# Varying a nanobody against an SMI1/KNR4 family protein

The target was an SMI1/KNR4 family protein, possibly a single domain of it. The site consisted mostly of loops and neighbouring strands, presenting acidic, aromatic and small polar residues.

Target sequence: MNEHWMNEQLIGINCLQKNDGTIIIFNCFSYSTENKKQHFCVPVCDTTVESIEKYNDDIWTYFEKFSNEIIIDNKFKIYGGEGSMGNEGFIACVDLSDNLLWAIFLTDSNPFYKIEFENNQILAYSSNNLLYKINFSHPERIDIEYKEWS

Starting nanobody: EVQLVESGGGLVQPGGSLRLSCAASGFTISEYAMSWVRQAPGKGLEWIGVILKRGNADYNPSLKSLVTISRDNSKNTLYLQMNSLRAEDTATYYCARRARIPDEDSPFGMDIWGQGTTVTVSS

Folding the sequences together gives this model.
Amino acid sequence: MNEHWMNEQLIGINCLQKNDGTIIIFNCFSYSTENKKQHFCVPVCDTTVESIEKYNDDIWTYFEKFSNEIIIDNKFKIYGGEGSMGNEGFIACVDLSDNLLWAIFLTDSNPFYKIEFENNQILAYSSNNLLYKINFSHPERIDIEYKEWS
Amino acid sequence: EVQLVESGGGLVQPGGSLRLSCAASGFTISEYAMSWVRQAPGKGLEWIGVILKRGNADYNPSLKSLVTISRDNSKNTLYLQMNSLRAEDTATYYCARRARIPDEDSPFGMDIWGQGTTVTVSS
């Protein structure tokens, strides 16, 4: 995991990917209700990097970070960024030495250009006007809402 | 003004090779992710690949063995090398610049497109 992170690569599917090689696959979908579209990313299965590589070719994709980082508890740094396709985004948690702890990659989120932290949640702002609220202790728990227009 | 101009298209025999160029003006190409996209007659847009700001390239898996994207920053020019061309590679080929922050559901996140150059693969 960390070798690919240092080479600016992540696994390019809807997942939470951890430094120990464990992966939680997300199902990401939306419903239109009345005048509002609701978005979801929910965990659906656990797997490993080894298992995915065994059965799939070309799973690694290049990414680019946005320049902003946040520091949590003087122990962690959080980055947002984009994947190779312009509709992709990621959030990564690293230690202070830039070693990867975990990353979320999403294939249709758009880039995450702004990251904030409050109440043990990472607030990740996508360029398509969505706010992804990620539980810092359980990053597989994601709530998605529209950013209110002002 | 920001502009992308493709060139190098034309008629090529099956099995042949072709190199397309995309000259950029009004911005520095190394400051943006730059992509090639093609559209076969009567079909939708097909993403070919990208070269990222730091120089890494990624490709559509179905085309990866046939294409190479490169750039020459001193000429502000993007290139697409195509090999082993087939009739199904007949298309208009566009270069495009990725927006720094796409603000809607744009195809592939691109904000500036060239007018395209047409490649015809025919015996």

All structures and outcomes here came from computation, and none was checked by experiment. Residues are numbered sequentially along each chain, not by an antibody scheme. Each trial modified the current lead, meaning the best nanobody so far, in its binding loops CDR2 or CDR3.

## Trial 1: Arg54→Ser + Asp103→Ile + Met110→Leu

In CDR2, Arg54 formed a salt bridge with target Glu8 and a backbone hydrogen bond to target Glu64. In CDR3, Asp103 grazed target Ser127, while Met110 had no lasting contact. Together, the changes were predicted to improve binding, and this variant became the current lead.

Ser54 kept the backbone bond, Ile103 brushed target Asn110, and Leu110 stayed off the interface. The salt bridge was apparently dispensable, although no single change could be credited.

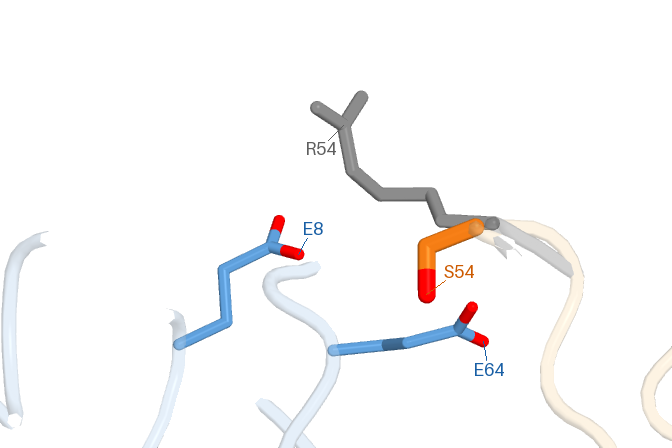
Arg54→Ser near target Glu8 and Glu64, with the old side chain gray, the new one orange and target residues blue. Only one of the repeated predictions is pictured each time, with dashes for its possible hydrogen bonds; the discussion ignores those that don't recur across predictions.

## Trial 2: Ser54→Tyr

Ser54 held target Glu64 through a backbone hydrogen bond. With tyrosine there, the nanobody was far less likely to bind, by the model. Tyr54 only skimmed that glutamate, suggesting that the rigid ring disturbed the loop's fit.

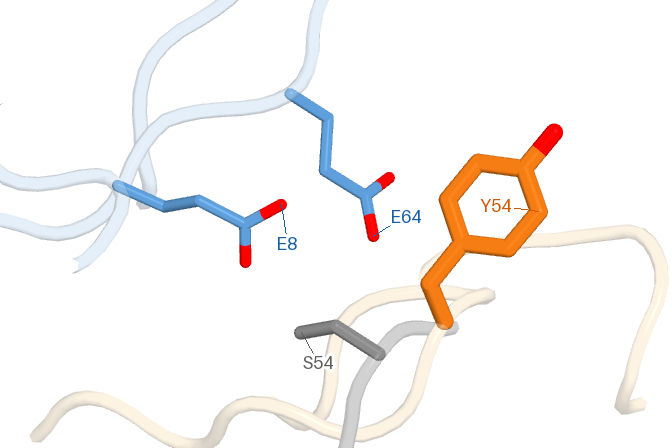
Ser54→Tyr beside target Glu8 and Glu64.

## Trial 3: Asn56→Ile

Asn56 in CDR2 hydrogen-bonded to target Glu8 and rested against target Tyr62. Isoleucine was predicted to impair binding severely, and the nanobody could not be placed reliably. A branched hydrocarbon side chain, unable to donate a hydrogen bond, probably suited this acidic neighbourhood poorly.

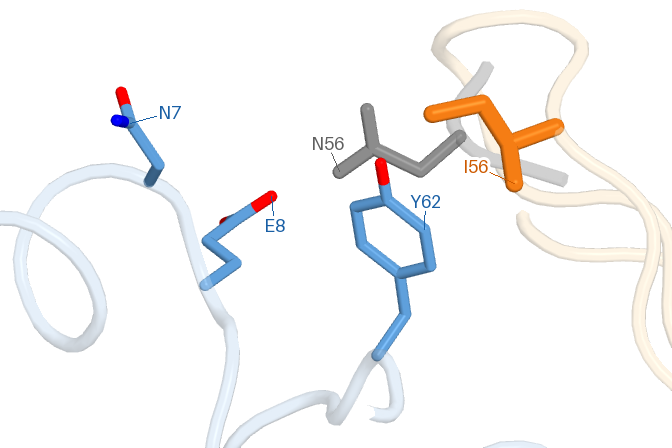
Asn56→Ile with target Asn7, Glu8 and Tyr62.

## Trial 4: Leu52→Tyr + Asn56→Trp + Pro102→His

Leu52 in CDR2 lay against target Tyr62 and Glu64, and Asn56 met target Glu8 and Tyr62. In CDR3, Pro102 sat on target Tyr113 and Ser127. By the model, the combination was much less likely to bind. No dependable complex emerged. Three larger rings may have crowded the interface, but their effects could not be separated.

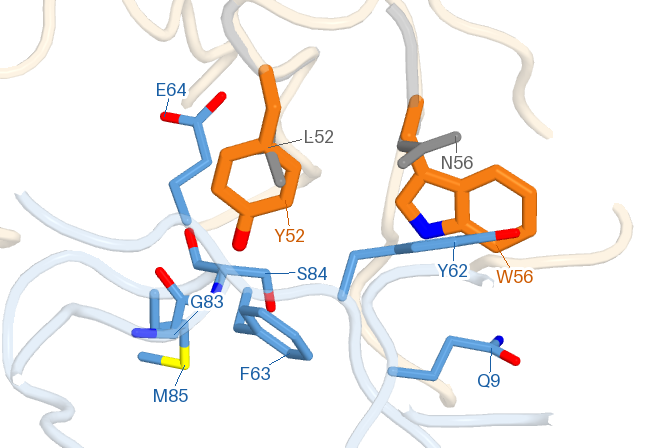
Leu52→Tyr + Asn56→Trp overlaid on the current lead's pose, near target residues including Tyr62, Glu64 and Ser84.

## Trial 5: Val50→Leu + Leu52→Ile + Ser54→Pro

Within CDR2, Val50 touched target Ser84, Leu52 touched target Tyr62 and Glu64, and Ser54 made its backbone bond to that same glutamate. The changes were predicted to impair binding greatly, leaving no trustworthy arrangement to inspect. Proline lacks a backbone NH and might have broken that bond, while the reshaped hydrophobic side chains might have fitted less well.

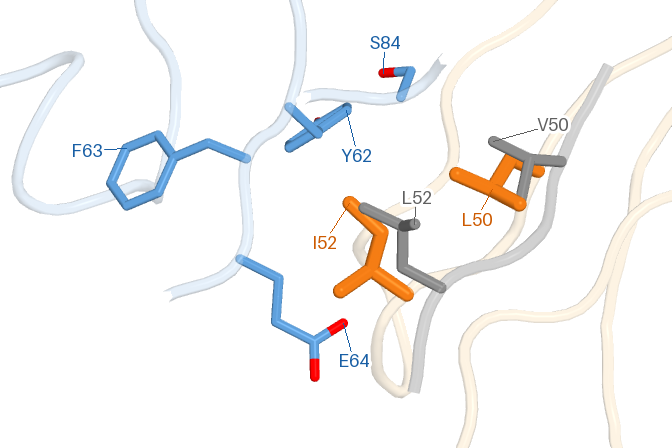
Val50→Leu + Leu52→Ile with target Tyr62, Phe63, Glu64 and Ser84.

## Trial 6: Ala57→Trp

Ala57 in CDR2 made only glancing contact with target Tyr62. Tryptophan left the nanobody less likely to bind, by the model. The large ring made the same faint contact, so the contacts did not explain the loss.

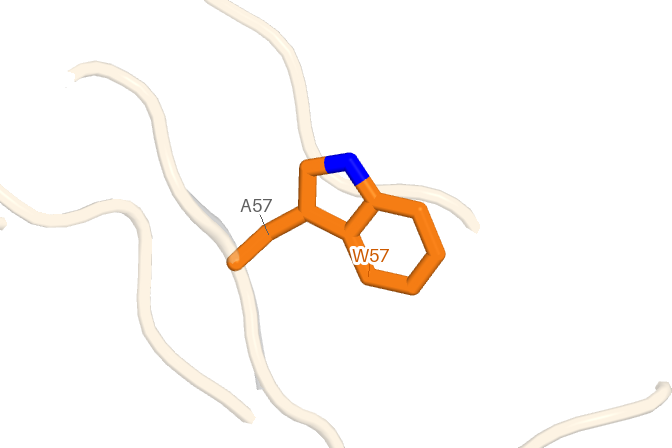
Ala57→Trp, with no target residue near enough to draw.

## Trial 7: Ala57→Tyr + Arg98→Ser + Gly109→Tyr

Arg98 in CDR3 formed a salt bridge with target Glu82, hydrogen-bonded to the backbone of target Gly83 and Ser84, and lay against target Gly86. Ala57 and Gly109 grazed target Tyr62 and Gly86, respectively. Binding was predicted to be badly impaired.

The nanobody adopted a different pose, with Tyr57 on target Arg141, Ser98 bonded to the backbone of target Val44, and Tyr109 against target Asn27 and Val44. Losing the arginine plausibly helped dislodge it, though either tyrosine could have contributed.

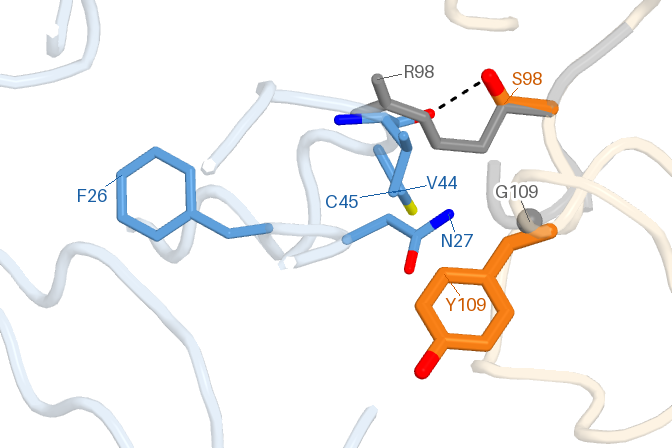
Arg98→Ser + Gly109→Tyr, with the earlier binder overlaid on the variant's pose near target Phe26, Asn27, Val44 and Cys45.

## Trial 8: Arg98→Tyr

Here only Arg98, with its network spanning target Glu82 to Gly86, was replaced. The model rated the variant far less likely to bind and found no convincing placement. Tyrosine has neither arginine's positive charge nor its several hydrogen-bond donors, which probably mattered beside a carboxylate and exposed backbone carbonyls.

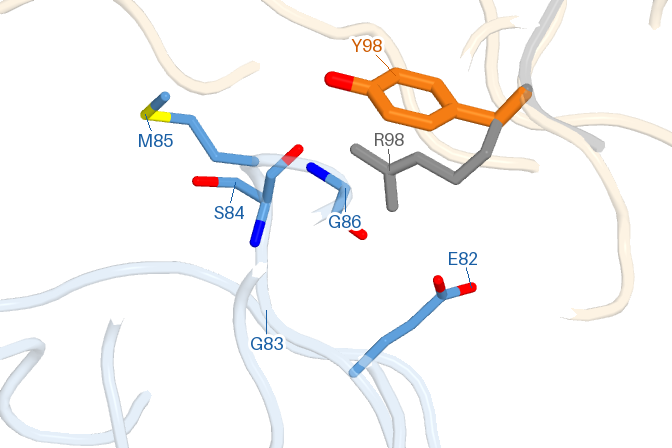
Arg98→Tyr overlaid on the current lead's pose, beside target Glu82 through Gly86.

## Trial 9: Phe108→Gly

Phe108 in CDR3 leaned on target Met85. Removing its side chain was predicted to impair binding. Gly108 merely brushed target Gly86. The likely cost was the lost nonpolar contact between ring and methionine, perhaps along with a floppier loop.

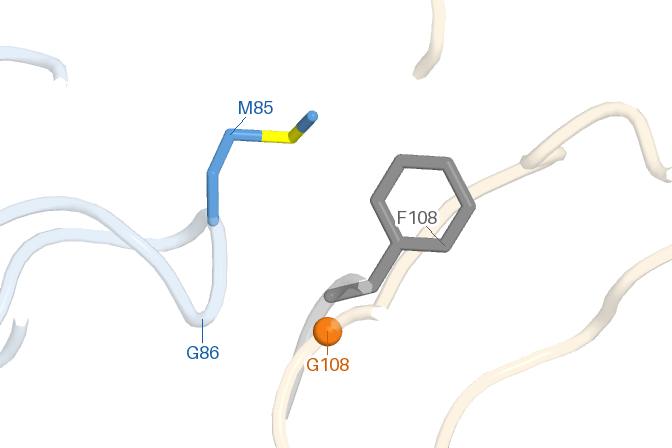
Phe108→Gly near target Met85 and Gly86.

## Trial 10: Asp58→Glu + Arg98→Gly + Ile103→Trp

The nanobody's Asp58, in CDR2, hydrogen-bonded to target Thr61 and Ser84 and to the backbone of target Tyr62. Arg98 gripped target Glu82 and the adjoining loop, while Ile103 grazed target Asn110. This variant was much less likely to bind, by the model, and its position was unresolved. Two polar networks may have been disrupted at once.

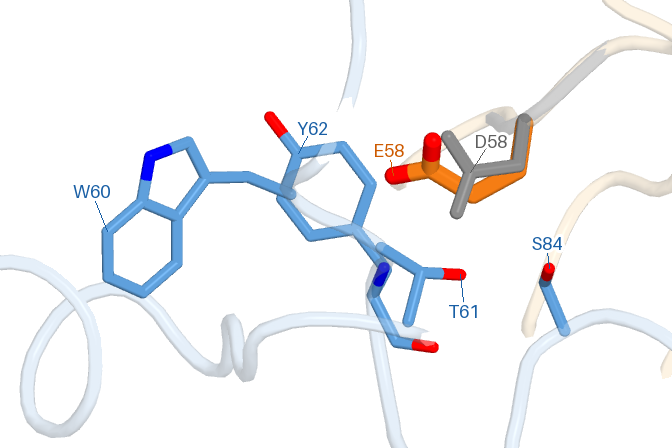
Asp58→Glu overlaid on the current lead's pose, with target Trp60, Thr61, Tyr62 and Ser84.

## Trial 11: Glu104→Pro

Glu104 in CDR3 rested against target Asn128. Proline was predicted to improve binding and was carried forward into the current lead. Pro104 scarcely reached target Ser127, so added contact was an unlikely cause. It may have restrained the loop, or helped by removing a negative charge near an acidic target.

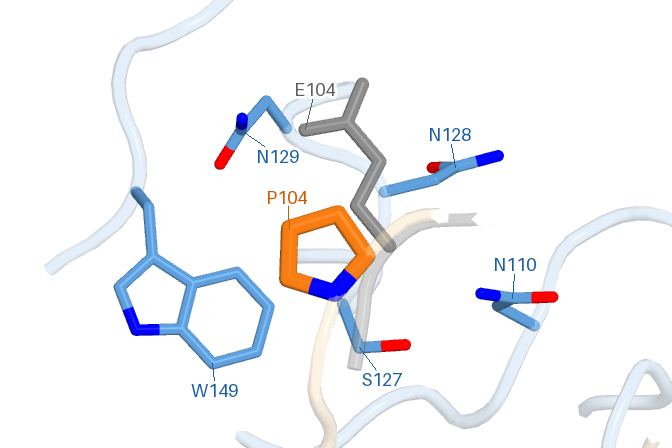
Glu104→Pro near target residues including Asn110, Ser127 and Asn128.

## Trial 12: Ile103→Thr

Ile103 now lightly touched target Ser127. With threonine, the nanobody was about as likely to bind, by the model, and the current lead kept isoleucine.

Thr103 skimmed target Asn110 and Ser127. Among small shifts elsewhere, target Tyr113 exchanged contact with the nanobody's Pro102 for its Ile101. Position 103 seemed peripheral enough to accept either a polar or a nonpolar residue.

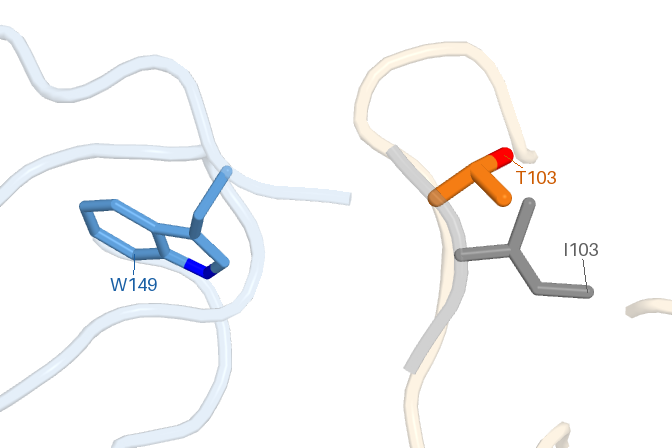
Ile103→Thr with target Trp149.

## Trial 13: Leu52→Arg + Ser54→Thr + Asp58→Glu

Leu52 sat against target Tyr62 and Glu64, and Ser54 now only grazed target Glu8 and Glu64. The nanobody's Asp58 bonded to target Thr61, Tyr62 and Ser84. A large impairment of binding was predicted, with no reliable pose. Arginine may have been too long for leucine's space, or glutamate's extra methylene may have misplaced the carboxylate, but none of the changes was tested alone.

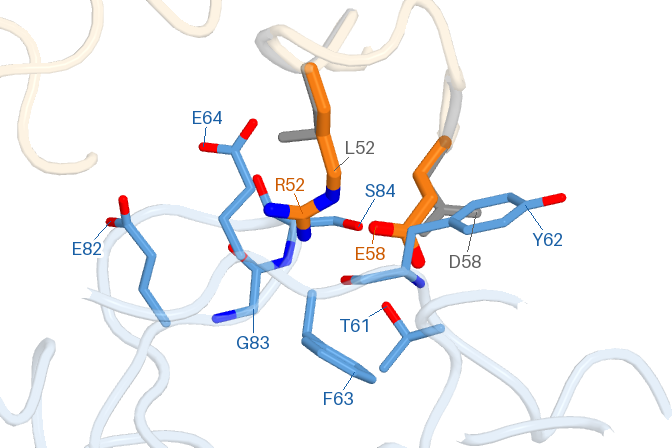
Leu52→Arg + Asp58→Glu overlaid on the current lead's pose, near target residues including Thr61, Tyr62, Glu64 and Ser84.

## Trial 14: Ile101→Pro

In the current lead, Ile101 of CDR3 had no persistent target contact. Proline made the nanobody far more likely to bind, by the model, and was kept.

Pro101 had no lasting contact either. Arg98 gained contact with target Gly86 but lost its bond to target Gly83, and Pro102 left target Ser127. These shifts did not explain so large a gain. Possibly, consecutive prolines held CDR3 in a shape suited to the site.

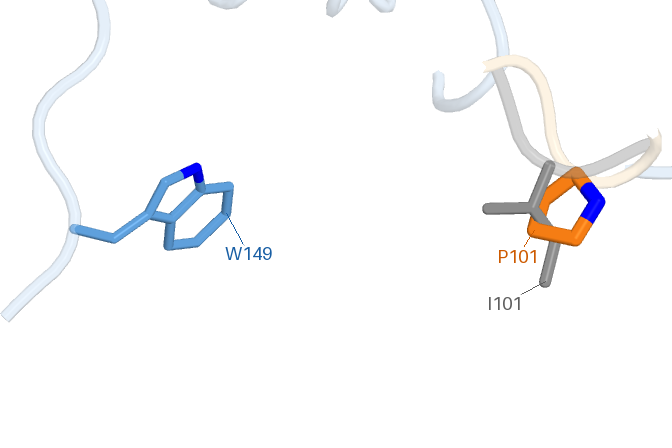
Ile101→Pro with target Trp149.

## Trial 15: Arg98→Tyr + Arg100→Leu + Gly109→Glu

Arg98 paired with target Glu82, while Arg100 formed salt bridges with target Glu64 and Glu82 and lay on target Phe66. Gly109 brushed target Gly86. The changes were predicted to impair binding sharply, and no credible complex formed. Removing two positive charges and adding a negative one probably made CDR3 a poor match for this acidic patch.

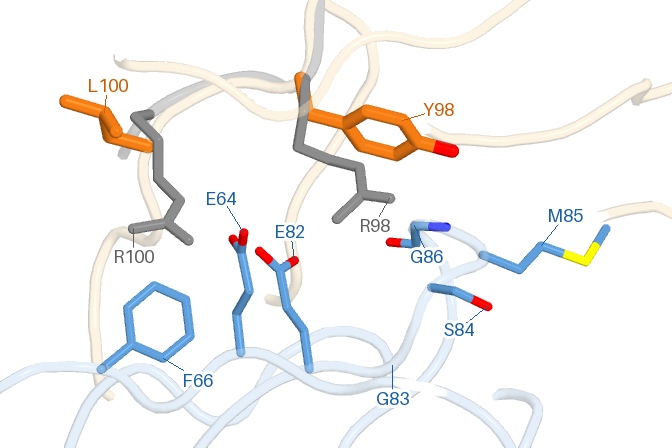
Arg98→Tyr + Arg100→Leu overlaid on the current lead's pose, near target residues including Glu64, Phe66 and Glu82.

## Trial 16: Asn56→Trp

At this stage, Asn56 contacted only target Tyr62. By the model, the tryptophan variant was less likely to bind. Trp56 kept that contact and also touched and hydrogen-bonded to target Glu8, so the contacts did not account for the decline. Its ring NH might explain why it fared less badly than isoleucine, although the two were tried in different leads.

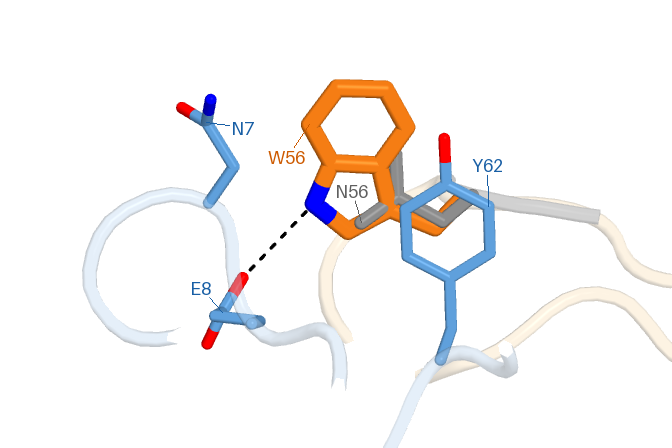
Asn56→Trp beside target Asn7, Glu8 and Tyr62.

## Trial 17: Val50→His + Pro102→Tyr + Phe108→Ser

Val50 met target Ser84, Pro102 nestled among target Phe66, Pro111 and Tyr113, and Phe108 covered target Met85. The combination was predicted to impair binding heavily, and its placement was uncertain. Crowding at the first two positions and lost nonpolar contact at the third were all plausible causes.

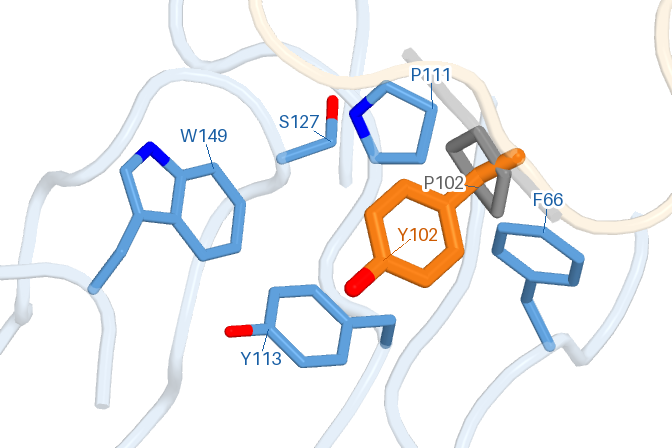
Pro102→Tyr near target residues including Phe66, Pro111 and Tyr113.

## The final design

The best design came from trial 14 and carried Arg54→Ser + Ile101→Pro + Asp103→Ile + Glu104→Pro + Met110→Leu. By the model, it was far more likely to bind than the start, and its interface was predicted with confidence.

Final sequence: EVQLVESGGGLVQPGGSLRLSCAASGFTISEYAMSWVRQAPGKGLEWIGVILKSGNADYNPSLKSLVTISRDNSKNTLYLQMNSLRAEDTATYYCARRARPPIPDSPFGLDIWGQGTTVTVSS

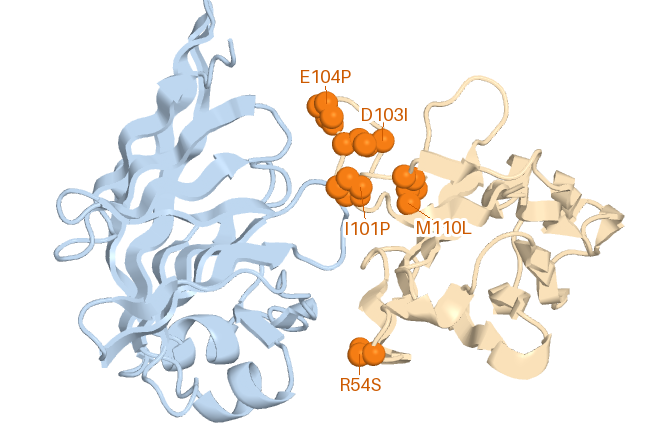
The final complex, with the target pale blue, the nanobody pale orange and side chains differing from the start as orange spheres.

## What this target wants from a binder

The predictions favored positive, hydrogen-bonding side chains facing target Glu64 and Glu82, supplied by the nanobody's Arg98 and Arg100. The evidence was firmest for Arg98, which was replaced on its own. They also favored a large nonpolar residue, Phe108, against target Met85, and prolines at binder positions 101 and 104, probably for loop shape. Compact Pro102 fitted against target Phe66, Pro111 and Tyr113.

In CDR2, the preferred designs kept modest hydrophobic side chains at Val50 and Leu52, small polar ones at Ser54 and Asn56, and the short carboxylate of Asp58 bonding to target Thr61, Tyr62 and Ser84. Binder positions 50, 52, 58, 100 and 102 were changed only in combinations, so their individual needs remained less certain. Other contacts went untested: Trp47 with target Ser84 and Met85, Lys53 with target Glu64, and the nanobody's Lys64 with the target's Asp58.

The predictions argued against bulky aromatics at binder positions 54, 56 and 57, isoleucine at 56, and giving up Arg98 or Phe108.